Client: What surface of the target does the binder cover?

Consultant: A largely helical, hydrophobic face with polar residues at its rim, on an HTH arsR-type domain-containing protein from Formimonas warabiya. All structures and binding effects discussed here come from prediction, with no laboratory measurement behind them.

Client: The target sequence is: MFASLGNQTRLHVVEFLSRGPASVREIAEGVGIKQSITSQHLAVLQHAGITVCRREGQQHYYSLRGPRIVQILQLAEEFYELNRENLNHLWEGESE

The starting design, a 90-residue minibinder, is: HRTAEEAAAEFYRVAEEVVREAREEGDEETASNALFFGRLARRALEAPEGRKLEYFEALQVLMALMPYPEGYYRRLMRYVHEILRELRRR

Co-folded model of the target and the binder:
Amino acid sequence: MFASLGNQTRLHVVEFLSRGPASVREIAEGVGIKQSITSQHLAVLQHAGITVCRREGQQHYYSLRGPRIVQILQLAEEFYELNRENLNHLWEGESE
Amino acid sequence: HRTAEEAAAEFYRVAEEVVREAREEGDEETASNALFFGRLARRALEAPEGRKLEYFEALQVLMALMPYPEGYYRRLMRYVHEILRELRRR
């Protein structure tokens, strides 16, 4: 999914969370990155409305916002692929 | 209060600023992404009215998944949030 995107790490975070809620530590271990980097990715995802955060005790748990976000992710892939090809075509014409 | 179309115009303007700033720093990847997001926003505005919301939601997701410096991301995402808020009221 999204094989041509440049930031595969945030895609891995999203894929990991599709399996259920997880703490920053669990995400970092599952994706294979440092916790500080994981938190930075989660902040971007939360700001974009992809993930939500819930505090339980001393831990913050992240999950995908809901089942609708899976549908939006599928549409985003289609939107990217269809418009990526057209954009490349347009850029060739515009550079003239 | 701005319409979705007016917020998209601001998005375009800021995207052009991001392109210039990124190129001055030698960051061609960020410049290319900002140009791409601007063109996607145009295409989302051209969509049938009943499809615009989901296309801008898709743009929001793509911006979150594609790499570029966080400062540029926040400047652009602000307008996408405004566009989405306006479309959701319709």

How do they meet?

Consultant: The binder's third helix lies against target Ala48, Ile50, Ile72, Leu75 and Ala76. Its second helix covers target Phe79, Tyr80, Leu87 and Trp91, and its fourth reaches His47. Each step is compared with the parent sequence, the best design up to that point.

Client: The first step is A58L. Binder Ala58, in the third helix, rests against target Leu75 and Ala76.

Consultant: It is predicted to impair binding severely, and no reliable complex emerges. The helices probably sit too close here to admit leucine.

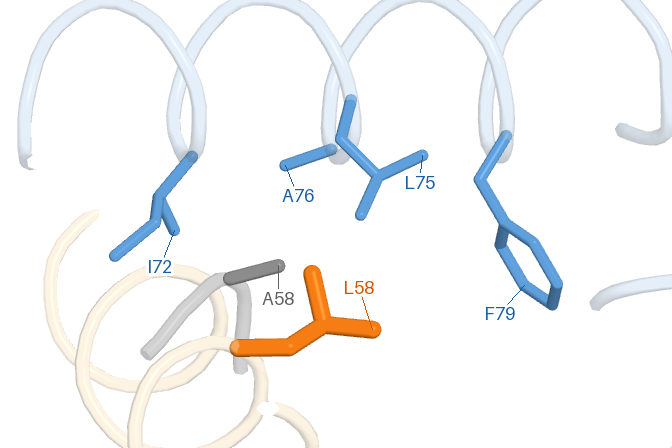
A58L with target Ile72, Leu75, Ala76 and Phe79; close-ups show old side chains gray, new ones orange and target residues blue. Dashes in these pictures mark polar contacts in a single prediction; a bond that most other predictions lack is treated as absent in the text.

Client: What about A31V/Y55E/M77E? Binder Ala31 has no steady target contact, Tyr55 lies against target Leu75, and Met77 grazes His47 and Ala48.

Consultant: This is a much poorer predicted binder. The model cannot place it with confidence, and this step alone cannot assign blame among the three.

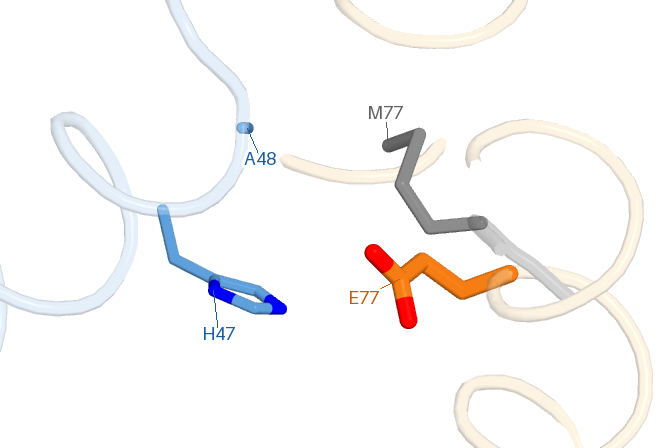
M77E with target His47 and Ala48.

Client: Next is S32L/L40N, in the second helix. Binder Ser32 makes no consistent contact, while Leu40 touches target Phe79 and Asn83.

Consultant: The pair is inferior by the score. Leu32 reaches target Leu87 and Trp91, and Asn40 stays on Phe79 while hydrogen-bonding to Asn83, but binder Met66 loses target Leu5. A polar amide may cover Phe79 less well than leucine, though the two effects aren't separated.

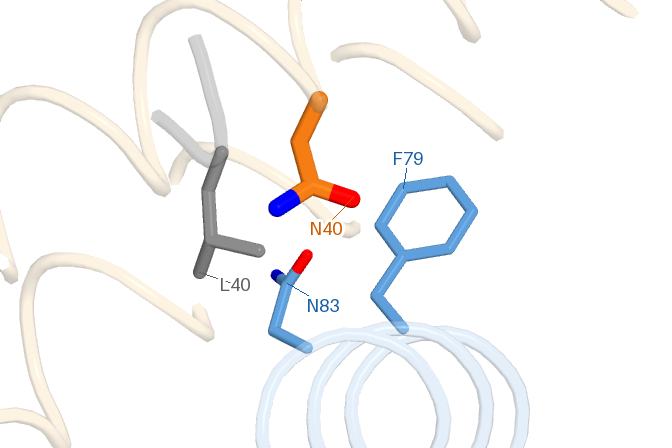
L40N with target Phe79 and Asn83.

Client: And V61Y/A64W? Binder Val61 sits against target Ile50 and Ala76, and the backbone of Ala64 hydrogen-bonds to target Arg10.

Consultant: The variant is far less likely to bind, by the model, and has no dependable docking position. Two aromatic rings replacing small side chains plausibly hold the third helix off the target.

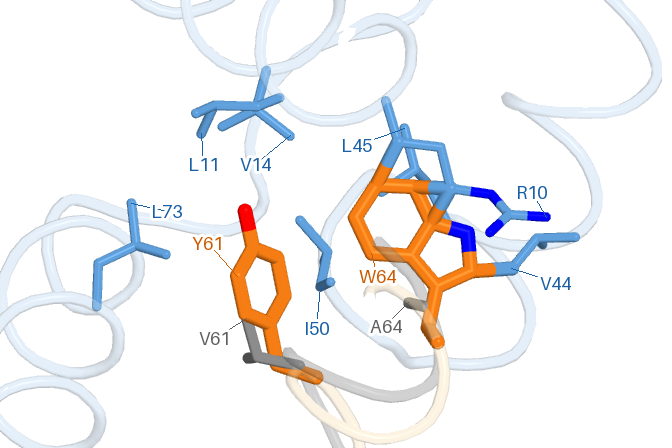
V61Y/A64W with target Arg10, Leu11, Val14, Val44, Leu45, Ile50 and Leu73.

Client: How does V61L/Y73R fare? Binder Val61 again starts on target Ile50 and Ala76, and Tyr73, in the fourth helix, leans on His47.

Consultant: It is predicted to diminish binding sharply, leaving the arrangement uncertain. Leucine may fit badly in valine's space, but the arginine could also be responsible.

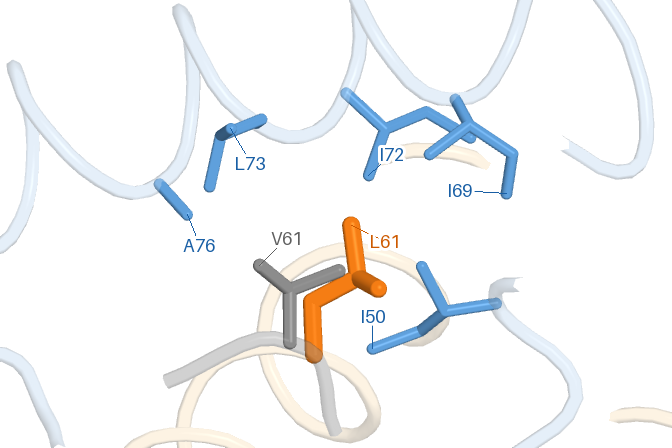
V61L with target Ile50, Ile69, Ile72, Leu73 and Ala76.

Client: Then Y55E/M77E, with binder Tyr55 on target Leu75 and Met77 just brushing His47 and Ala48?

Consultant: This is a better predicted binder and becomes the parent sequence. Glu55 lies against target Phe79, and Glu77 hydrogen-bonds to His47. That bond may help, although neither substitution is isolated. Meanwhile, binder Phe36 loses target Leu87, and binder Leu40 and Arg43 lose Asn83.

The earlier triple differed only by A31V, which implicates that valine. Perhaps its branched side chain disturbs the binder's own second helix.

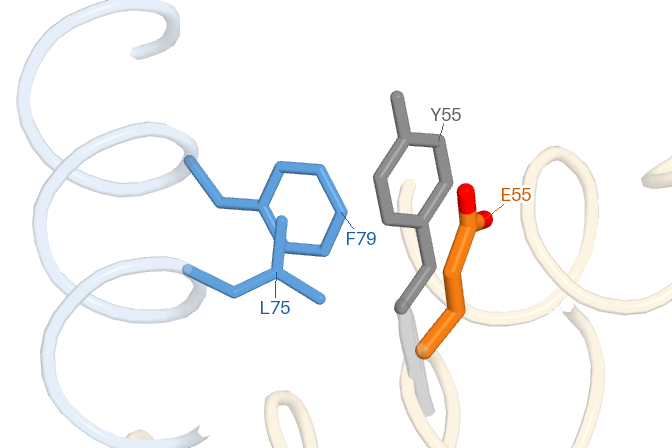
Y55E with target Leu75 and Phe79.

Client: What does A58L do in this parent sequence, where binder Ala58 touches target Leu75, Ala76 and Phe79?

Consultant: Again it is far inferior by the score, with no trustworthy complex. The same result in two backgrounds suggests that this hydrophobic spot has room for only a small side chain.

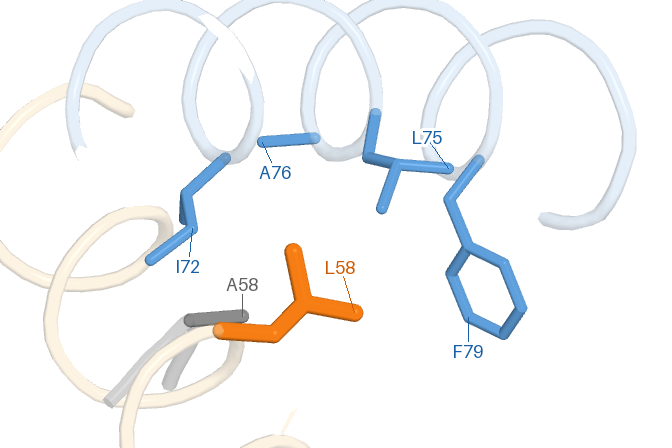
A58L with target Ile72, Leu75, Ala76 and Phe79.

Client: Consider L40I/E57F/M66L. Binder Leu40 touches target Phe79, Glu57 forms a salt bridge with Arg68 and rests on Ile72, and the loop residue Met66 meets Leu5 and Tyr80.

Consultant: Together they are predicted to impair binding greatly, and the binder finds no convincing position. Phenylalanine cannot form that salt bridge, a likely cost, but the two changes in hydrophobic shape may also matter.

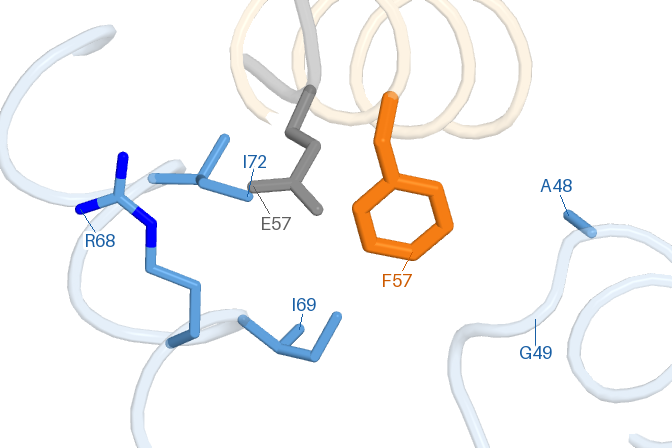
E57F with target Ala48, Gly49, Arg68, Ile69 and Ile72.

Client: What of H81T? Binder His81, in the fourth helix, both packs against and hydrogen-bonds to target His47.

Consultant: That makes a much poorer predicted binder, whose placement is unreliable. Threonine's hydroxyl may not reach His47, and branching so near the backbone tends to suit helices poorly.

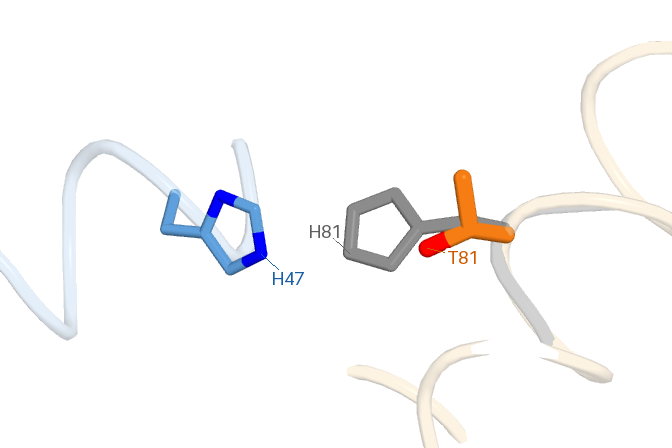
H81T with target His47, the variant laid onto the earlier design's pose.

Client: And A64G, where the binder's backbone hydrogen-bonds to target Arg10?

Consultant: By the model, it is far less likely to bind, and no clear binding mode appears. Glycine has the same backbone groups, so that bond alone doesn't explain the result. Losing the methyl group may loosen the end of the helix or leave a gap.

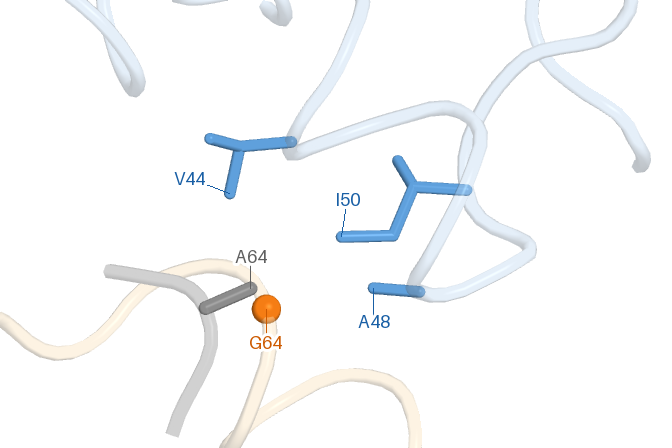
A64G with target Val44, Ala48 and Ile50.

Client: Next comes E54L/E55V/L62I, all in the third helix. Binder Glu54 touches target Leu75, Glu55 touches Phe79, and Leu62 touches Ala76.

Consultant: The combination is predicted to diminish binding greatly. Yet Leu54 adds target Ile72, Val55 adds Trp91, and Ile62 keeps Ala76. Binder Val61 also gains target Ile72 and Leu73, while binder Leu65 loses Arg10. These contacts don't account for the drop, and they show that more hydrophobic contact need not mean a better prediction.

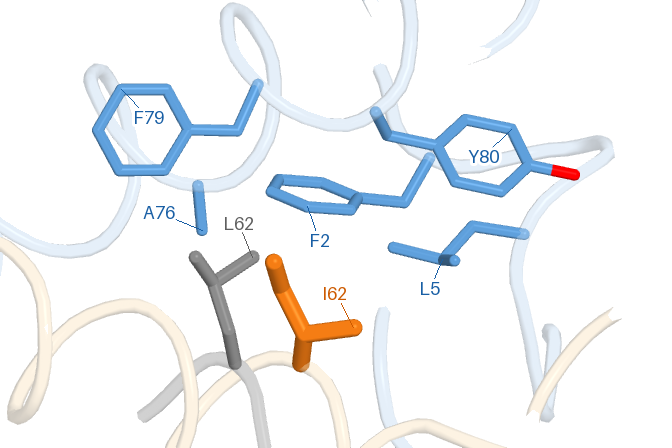
L62I with target Phe2, Leu5, Ala76, Phe79 and Tyr80.

Client: What about R42K/L53I/P67M? Binder Arg42 and Leu53 only skim target Glu96 and Arg68, respectively, and Pro67 rests on Leu5.

Consultant: It is far inferior by the score, and the docking is unresolved. Proline may hold the loop after the third helix in shape, but any of the three could be at fault.

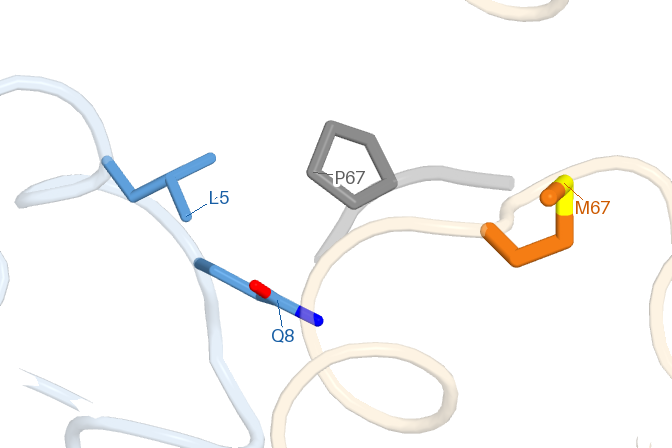
P67M with target Leu5 and Gln8, the variant laid onto the earlier design's pose.

Client: Now Q60M/V61I/L62W. Binder Gln60 lies on target Ala48, Val61 on Ile50 and Ala76, and Leu62 on Ala76.

Consultant: This variant is a far poorer predicted binder, without a credible complex. Extra bulk at positions 61 and 62 could crowd target Ala76, though the three changes are entangled.

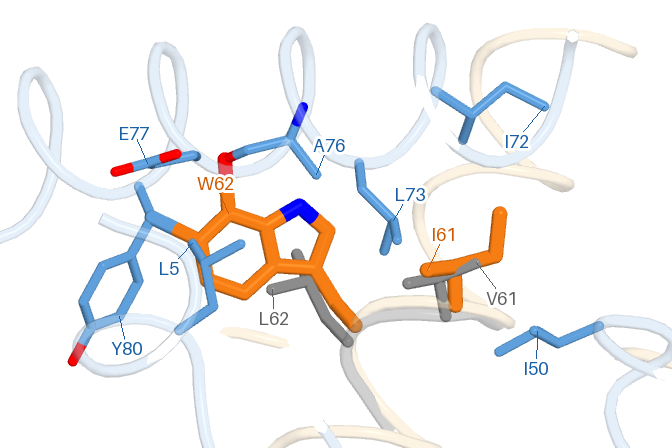
V61I/L62W with target Leu5, Ile50, Ile72, Leu73, Ala76, Glu77 and Tyr80.

Client: And Q60M alone, replacing the binder glutamine beside target Ala48?

Consultant: It too is predicted to impair binding severely, with no settled position on the target. Methionine is similar in size, so glutamine's polar amide may matter, although its contact with Ala48 doesn't reveal why. The preceding step therefore says little about isoleucine or tryptophan.

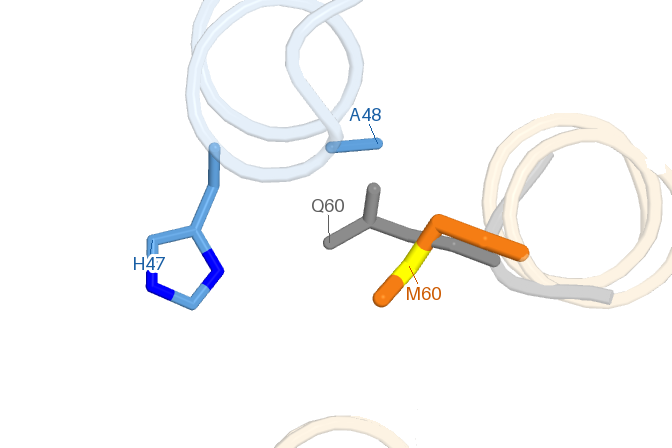
Q60M with target His47 and Ala48.

Client: How about R51H/H81Y? Binder Arg51 has only a glancing contact with target Leu75, and His81 packs and hydrogen-bonds with His47.

Consultant: The model makes this variant much less likely to bind and cannot dock it reliably. Tyrosine may carry its polar group too far out to pair with His47, but R51H is not cleared.

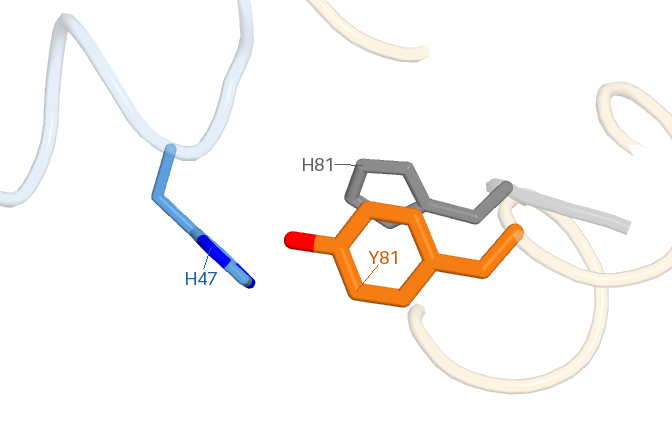
H81Y with target His47.

Client: Then F36Y/V61F/P67A? Binder Phe36 meets target Phe79, Tyr80, Asn83 and Trp91. Val61 sits on Ile50 and Ala76, and Pro67 on Leu5.

Consultant: The set is predicted to diminish binding drastically, and the complex is ill-defined. Every variant enlarging Val61 has fared badly, which suggests a tight space, though each carried other substitutions.

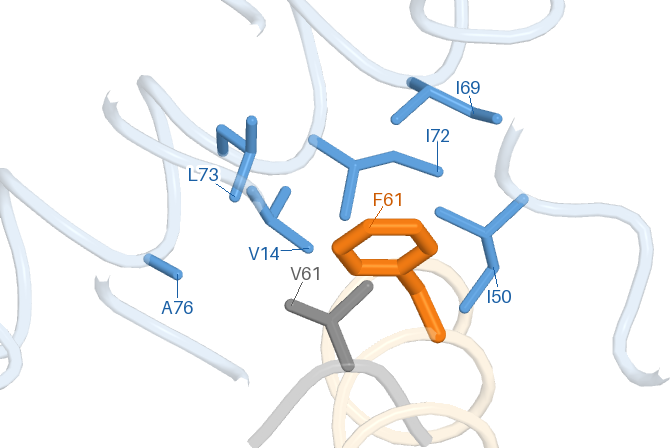
V61F with target Val14, Ile50, Ile69, Ile72, Leu73 and Ala76.

Client: What does Y73R do alone? In this parent sequence, binder Tyr73 has no steady contact with the target.

Consultant: It is predicted to boost binding and is carried forward. Arg73 packs against target Val44, which its long hydrocarbon stem may suit. It also sits near the like-charged target Arg10, and binder Glu77 loses its hydrogen bond to His47, so the contacts explain the gain only partly. The result points toward V61L as the problem in V61L/Y73R, although the background differed.

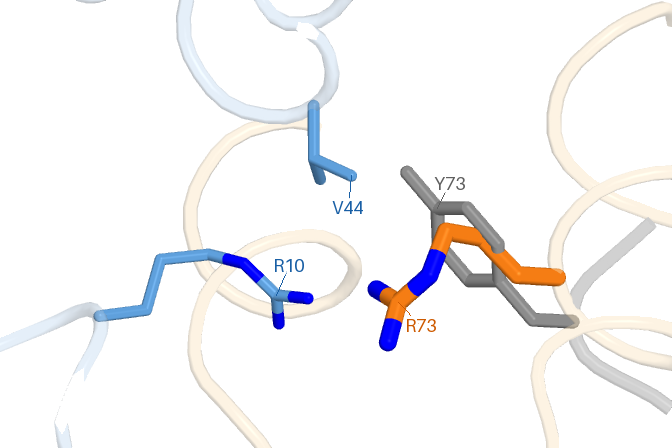
Y73R with target Arg10 and Val44.

Client: And E55A/E77D/H81D? Binder Glu55 lies on target Phe79, Glu77 now lacks a steady contact, and His81 packs on His47 and hydrogen-bonds to its backbone.

Consultant: This is superior by the score and becomes the parent sequence. Ala55 touches target Phe79 and Trp91, Asp77 grazes His47, and Asp81 hydrogen-bonds to His47. Binder Phe36 regains target Leu87 and binder Leu62 regains Tyr80, while binder Arg43 loses Phe79. Alanine may suit the aromatic patch better than a charge, and aspartate may reach His47 with a geometry that threonine and tyrosine lack. No single substitution can take the credit.

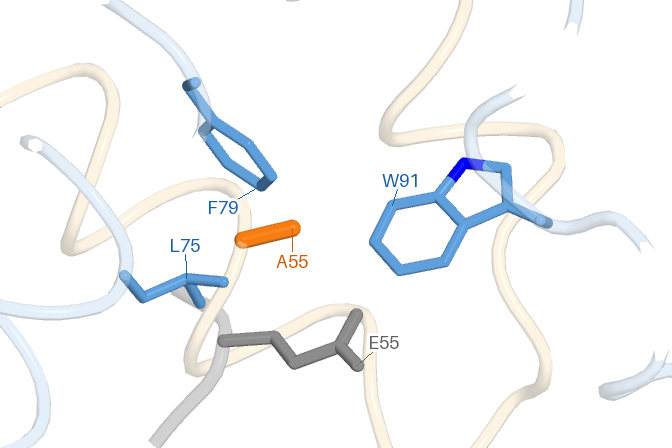
E55A with target Leu75, Phe79 and Trp91.

Client: Which design is best overall?

Consultant: That last one, carrying Y55A/Y73R/M77D/H81D relative to the start. It is a far better predicted binder than the starting design, and its interface is modelled confidently.

Its sequence is: HRTAEEAAAEFYRVAEEVVREAREEGDEETASNALFFGRLARRALEAPEGRKLEAFEALQVLMALMPYPEGYRRRLDRYVDEILRELRRR

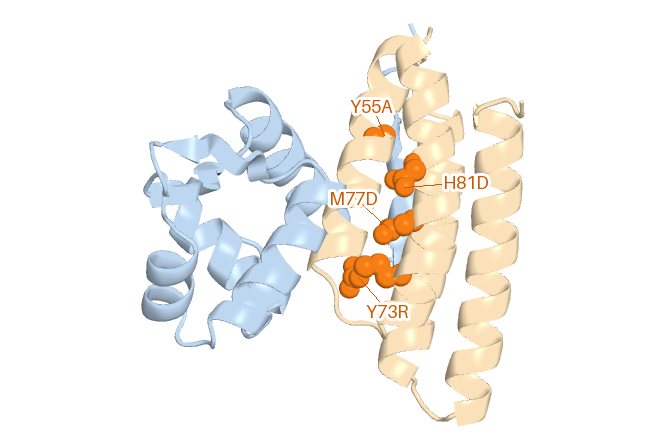
The whole final complex, with the target pale blue, the binder pale orange and side chains that differ from the start as orange spheres.

Client: So what does this target want from a binder?

Consultant: The predictions favor a closely fitted third helix. That means small Ala58 against target Leu75, Ala76 and Phe79, and Ala64 where the backbone meets Arg10. They also favor Gln60 beside target Ala48 and, less certainly, compact Val61 against Ile50 and Ala76 and Ala55 against Phe79 and Trp91.

Around that core, the final model has hydrophobic binder residues Leu62, Leu65 and Met66 covering target Phe2 and Tyr80, with Phe36 on Leu87 and Leu40 on Phe79. At the rim, it pairs binder Glu57 with target Arg68 and binder Arg51 with Glu94. The predictions favor arginine at binder position 73, beside target Val44, and a hydrogen-bonding partner for His47 at position 81, where both histidine and aspartate serve.

They disfavor leucine at binder position 58, methionine at 60, glycine at 64, threonine at 81 and, in the background tried, valine at 31. Enlarging Val61, replacing Pro67 or removing the charge of Glu57 also looks risky, though those changes appear only in combinations.